Reviewing a minibinder against a Desulfobacterales response regulator

The target is a response regulator from Desulfobacterales, or possibly one domain of it: MRLNLLIVESDNFFRKNLARRLPDEKNWRVLFAGHLIEAIKIVKRENIDVVLLGLKDLKKEGLMILKEVKNIRPLTEIITINSSDQIDLSIEGMKLGAFDDFIVPFDLESLVRRIREAHQKKKRLKKQKR

The starting binder is: MSPELKHYIAIYKIYSLAIKIVEGKLAKVQREIASGLYGEERVKEKKELEAASIKFLRNKRRYERFAERAIKELQQ

A model of the two together, with the target as the first chain:
């Protein structure tokens, strides 16, 4: 089953660098947004399984995106990616229901594993609703 | 010490701090609930903080493993 991944990050260089380093898997579809309005439009239009949400530059707007995505698509899992100087954003993100949080730098393999685990959690929860 | 190892150790400590912050917030919320002066929103916040604490403990251990891996790579 195809994984629909949305990367929400306002830093275009970081977003492109992250996207290039993700595994080249044919069953992953990667979409991008830089800001709240764009992210919400995509989430409403597409069946997004996992969101990678960069909090570094987005800050409170990032928390708003997290909250709105969970409201629109409760089964979509969100992984926050933050900088080391903003731990209060990580705390608020976890309180809002983020699946996980990473602070740069991190081992990419560990992020990929958590993306797959978030997708599997969503698939399991959908089965339970039948 | 490699720059990567230094970064992982620093982040491990940041998640340790997050756990301490969450524990302080939990203690406050628990006192508020015990006082009987606050409503169900305090119980909801308690549950949110408990879930966050568990996740931050996992994150702390993750960065410990990143540091361990970096140490092994230096030994090569």
């Amino acid at each position: 089953m195809r994984l629909n991944l949305l990367i929400v990050e306002s830093d275009n260089f970081f977003r492109k660098n992250l996207a290039r380093r993700l595994p080249d898997e044919k069953n992953w579809r990667v979409l991008f947004a830089g800001h709240l309005i764009e992210a919400i439009k995509i989430v409403k239009r597409e069946n997004i399984d996992v969101v990678l949400l960069g909090l570094k530059d987005l800050k409170k707007e990032g928390l708003m995106i997290l909250k709105e995505v969970k409201n629109i698509r409760p089964l979509t899992e969100i992984i926050t990616i933050n900088s080391s100087d903003q731990i209060d954003l990580s705390i608020e993100g976890m309180k809002l229901g983020a699946f996980d949080d990473f602070i740069v730098p991190f081992d990419l393999e560990s992020l990929v594993r958590r993306i797959r685990e978030a997708h599997q959690k969503k698939k399991r929860l959908k089965k339970q609703k039948r | 010490m490699s720059p990567e190892l230094k970064h992982y150790i620093a982040i491990y400590k940041i998640y340790s701090l997050a756990i301490k912050i969450v524990e302080g917030k939990l203690a406050k919320v628990q006192r508020e609930i015990a006082s009987g002066l606050y409503g169900e929103e305090r119980v909801k916040e308690k549950k949110e903080l408990e879930a966050a604490s568990i996740k931050f403990l996992r994150n702390k251990r993750r960065y410990e493993r990143f540091a361990e891996r970096a140490i092994k790579e230096l030994q090569q």

All structures and binding outcomes here are computational estimates, and none has been measured.

Round 1 makes the binder edits A18K+E48F, and the design ranks far worse than the start. A18, on the first helix, lies against target I87 and I91, while E48, on the second, touches target K95. The variant has no reliable pose. A long, charged lysine probably suits those isoleucines poorly, though either edit could be responsible.

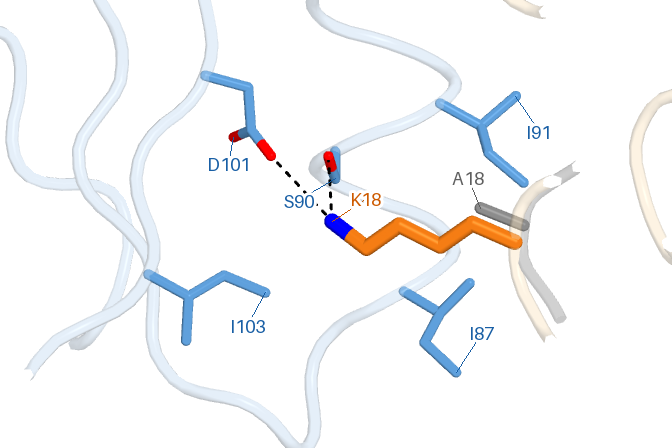
A18K near target I87, I91 and I103, with the old side chain gray, the new one orange and the target blue. Throughout, dashed lines are the polar contacts of just the one model drawn; the text counts only contacts that most of the models share.

With F56E+R58M+F66M in round 2, predicted binding is much weaker. Binder F56 rests on target S90, I91 and M94, and F66 on target F106, D107 and S110. Replacing R58 removes a like charge near target R114, yet no convincing complex emerges. Putting glutamate on a largely nonpolar patch is one likely cost.

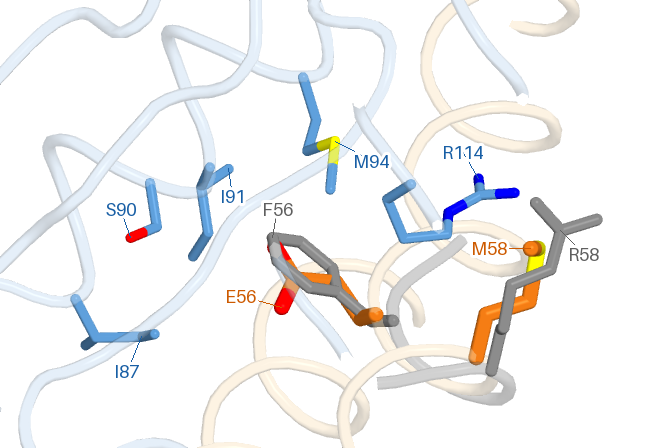
F56E+R58M laid onto the earlier pose, beside target I91, M94 and R114.

Round 3, A18E+E45Q+Y63E, gives a far poorer predicted binder. The pose shifts, leaving E18 against target S84 and I87, and position 45 loses its salt bridge to target K95. Position 63 trades hydrogen bonds to the target backbone at I103 and P105 for a hydrogen bond to target S110 and a salt bridge to R113. Its new charge also sits near target D100, where repulsion may offset those gains.

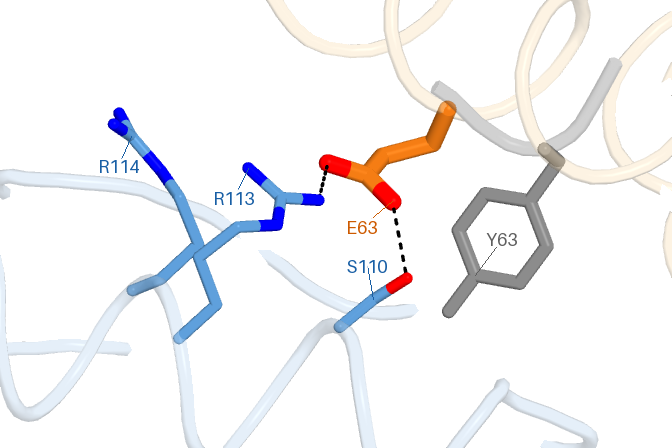
Y63E near target S110, R113 and R114, with the old binder laid onto the new pose.

In round 4, L49V+R62K ranks far worse. Binder L49 touches target K95, while R62 forms a salt bridge with target D100, bonds to the D101 backbone and leans on F102. The variant cannot be placed reliably. Both edits keep the chemical class, so reach or shape may matter.

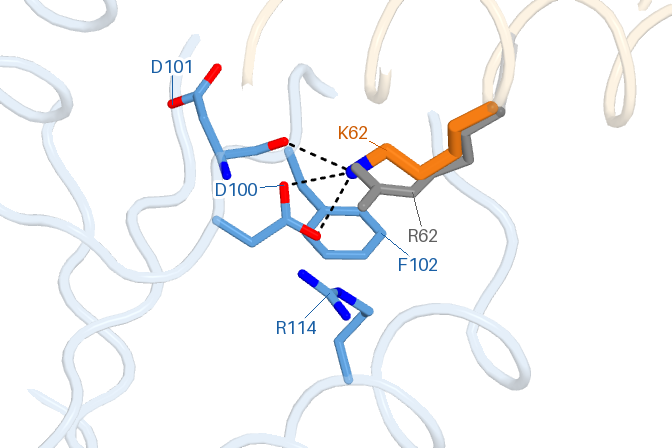
R62K beside target D100, D101, F102 and R114.

Round 5 tries F56K+R62L+F66N, and predicted binding is again much weaker. The edits put a charge where F56 meets target I91 and M94, remove the partner of target D100, and take a ring away from target F106. Without a dependable pose, the cause stays open.

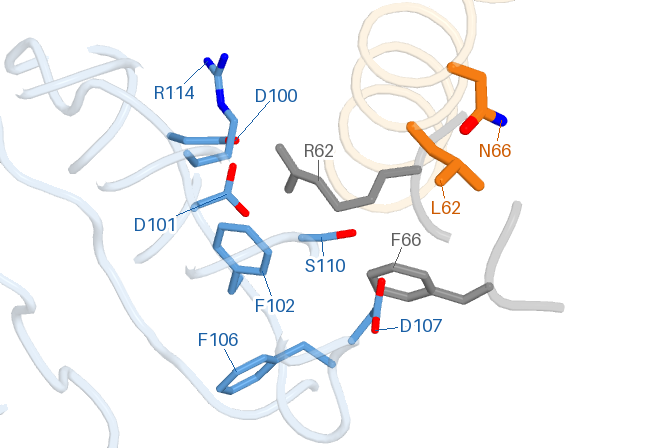
R62L+F66N near target D100, F102, F106 and D107.

I11H+F56Y, in round 6, ranks far worse. Binder H11 exchanges a nonpolar contact with target I103 for a hydrogen bond to its backbone. Y56 still touches target I91 and M94 and adds hydrogen bonds to D101 and the S90 and I91 backbone. Meanwhile, binder H7 and Y8 leave target P105. The new bonds may not repay the cost of taking polar groups out of water.

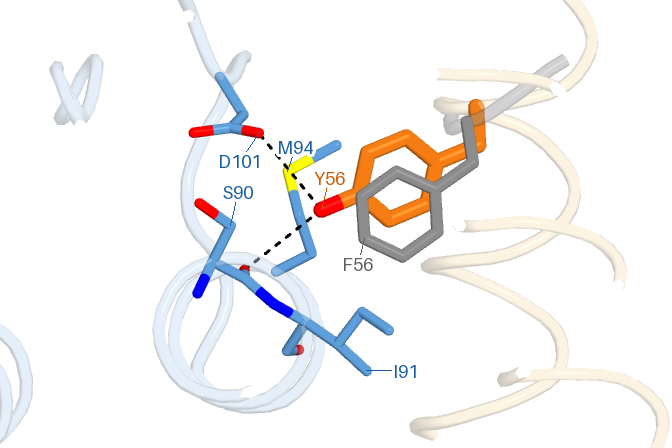
F56Y among target S90, I91, M94 and D101.

Round 7 brings V22F+L49W, a much poorer predicted binder. Binder F22 keeps valine's contact with target I91, and W49 reaches that residue as well as target K95. Binder R58 gains a salt bridge to target D100, but E45 loses its own to target K95. The rings may be too bulky, though the contacts do not clearly explain the drop.

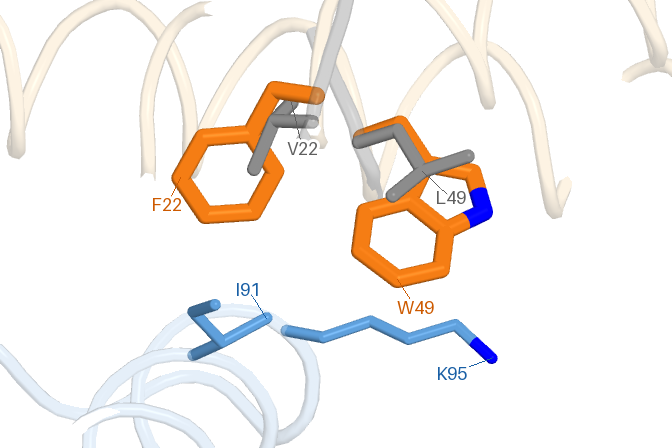
V22F+L49W beside target I91 and K95.

For K55E+R69F in round 8, predicted binding is far weaker, and the start remains the running best. Binder K55 lies along target M94 and bonds to the A98 backbone, while R69 pairs with target D107. No trustworthy pose results, perhaps because glutamate cannot donate lysine's hydrogen bond and phenylalanine cannot form a salt bridge.

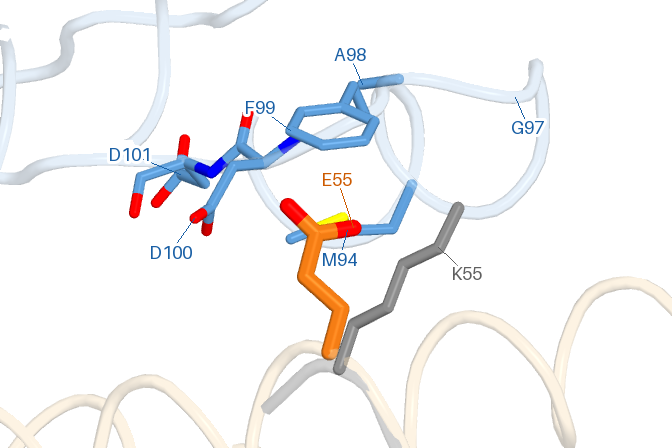
K55E laid onto the earlier pose, near target M94, A98 and D100.

Round 9, F56L+F66N, ranks better and becomes the running best. Binder L56 keeps only target M94 of phenylalanine's partners, and N66 makes no steady contact. Elsewhere, binder H7 bonds to the target P105 backbone, I14 reaches target I103 and A52 meets target K95, although R62 loses some contact. Smaller side chains may let the helices settle more favorably, but neither edit can be credited alone.

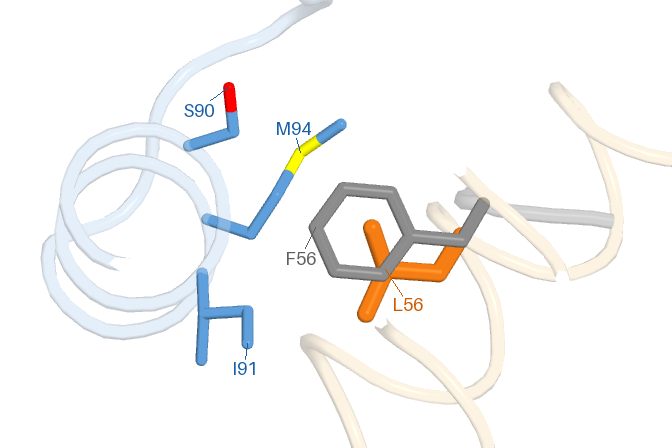
F56L beside target S90, I91 and M94.

Round 10 adds Y8F+A18V+K60M and gives a better predicted binder, so these edits also join the running best. In a shifted pose, binder V18 meets target S84, I87 and I103. Positions 8 and 60, previously without steady contacts, now engage: F8 touches target D107, and M60 touches target I87 and I103. Covering those isoleucines with nonpolar side chains plausibly helps.

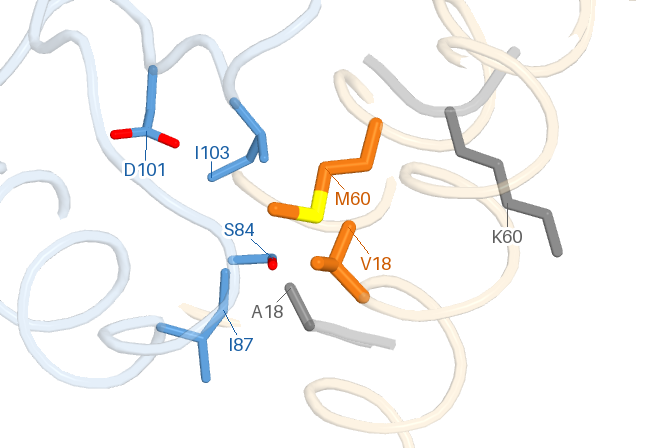
A18V+K60M near target S84, I87 and I103, with the old binder laid onto the new pose.

N59R+Y63K leaves predicted binding about level in round 11 and is not carried forward. Binder N59 and Y63 both hydrogen-bond to target D100 in the running best. K63 forms a salt bridge there instead, while R59 bonds to the target F99 backbone but approaches the like charge of target R114. Binder K25 also leaves target I87 and I91, so gains and losses seem to cancel.

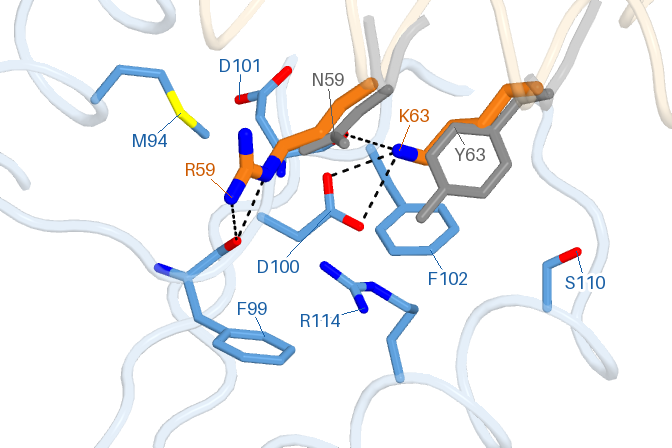
N59R+Y63K near target F99, D100, F102 and R114.

In round 12, L56Y+N59S ranks far worse than the running best. Binder L56 now nestles among target S90, I91, M94 and D101, where tyrosine may be too large or polar. Serine may also be too short to keep N59's bond to target D100. No reliable pose is available to check either idea.

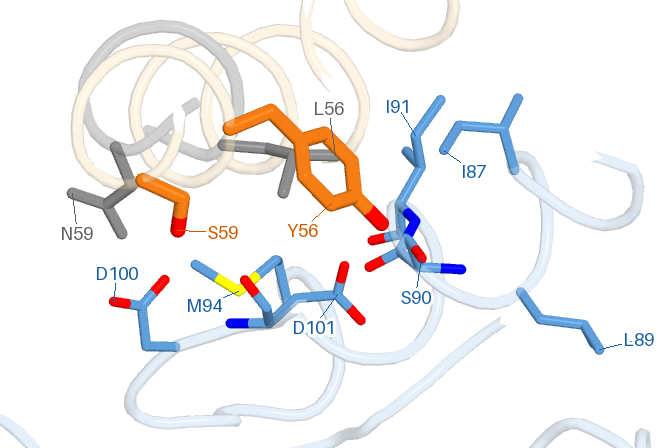
L56Y+N59S laid onto the earlier pose, near target I91, M94 and D100.

Round 13, V18A+L56F+N66R, makes predicted binding much weaker. The pose shifts, binder A18 retains only target I87, and F56 lacks leucine's contact with target D101. R66 gains a salt bridge to target D107 and a hydrogen bond to S110, which apparently cannot make up for the altered fit.

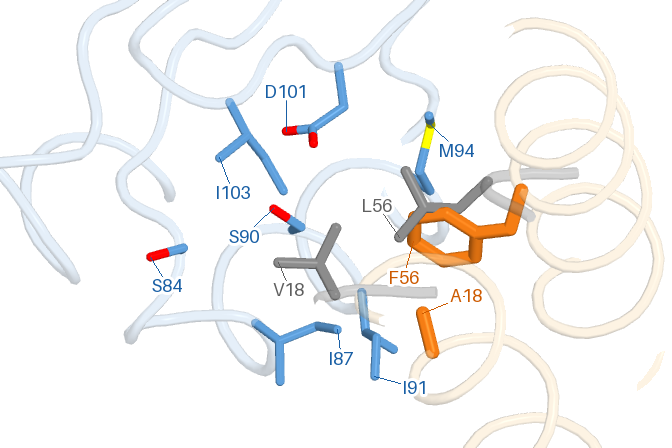
V18A+L56F near target I87, I91, M94 and I103.

Y15L+I21L+K55W, in round 14, is a far poorer predicted binder. Binder Y15 rests on target I103 and bonds to its backbone, I21 touches target I87, and K55 touches target M94. Leucine's side chain cannot replace tyrosine's hydrogen bond, but with no settled pose that is only one possible cause.

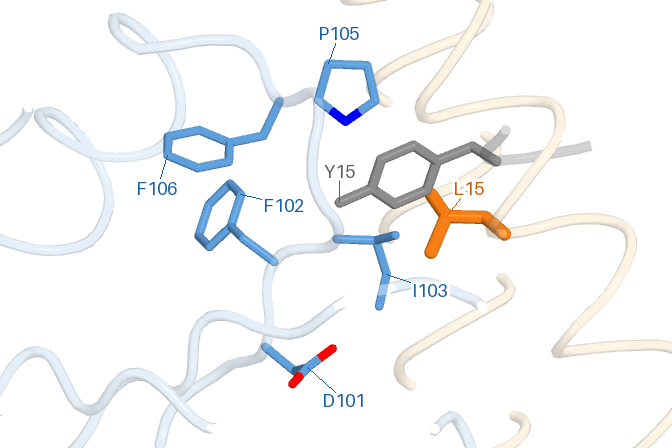
Y15L laid onto the earlier pose, near target D101, I103 and P105.

Round 15 tests A52R+S53L+K55Q, which ranks far worse. Binder A52 sits against target M94 and K95, S53 grazes target I91, and K55 lies along target M94. The variant finds no convincing placement, possibly because larger residues at 52 and 53 crowd the target helix.

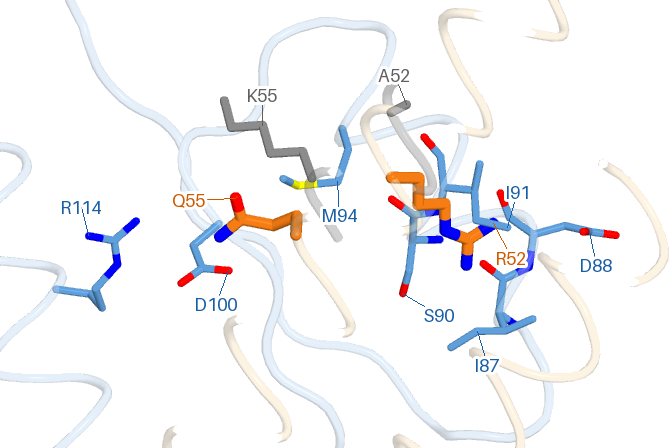
A52R+K55Q laid onto the earlier pose, near target I91, M94 and D100.

With V22L+L56Y in round 16, predicted binding is far weaker. Binder V22 and L56 both contact target I91, and enlarging them together leaves no dependable pose. Crowding is a reasonable guess, consistent with the earlier tyrosine variants at 56.

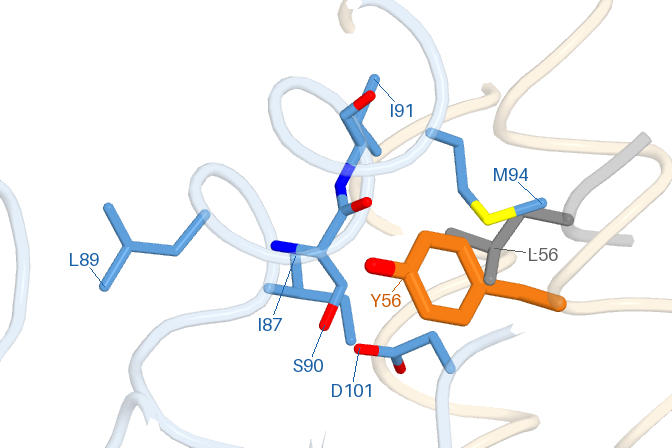
L56Y laid onto the earlier pose, near target S90, I91, M94 and D101.

The best design overall comes from round 10, carries Y8F+A18V+F56L+K60M+F66N and ranks far better than the start, with a confidently predicted interface: MSPELKHFIAIYKIYSLVIKIVEGKLAKVQREIASGLYGEERVKEKKELEAASIKLLRNMRRYERNAERAIKELQQ

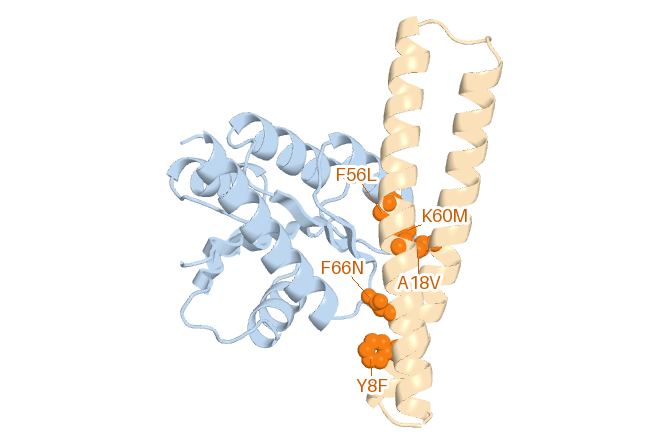
The final complex, with the target pale blue, the binder pale orange and side chains that differ from the start as orange spheres.

The predictions favor moderately sized nonpolar side chains over target I87, I91, M94 and I103. Binder V18, L56 and M60 supply these, supported by I14, I21, V22 and a small A52, while F8 and I11 cover the target loop from P105 to D107. Polar partners surround this core: binder H7 and Y15 bond to the target backbone, K25 pairs with target D88, and N59 and Y63 bond to target D100. Arginine and lysine together are tolerated at 59 and 63, and position 66 needs no ring.

The predictions disfavor designs with a charge at binder position 18 or 56, tyrosine at 56, or extra bulk at 22, 49, 52 and 53. Because every edit comes with others, these are patterns rather than isolated effects. Overall, the predictions favor preserving the nonpolar fit over adding hydrogen bonds or salt bridges at its expense.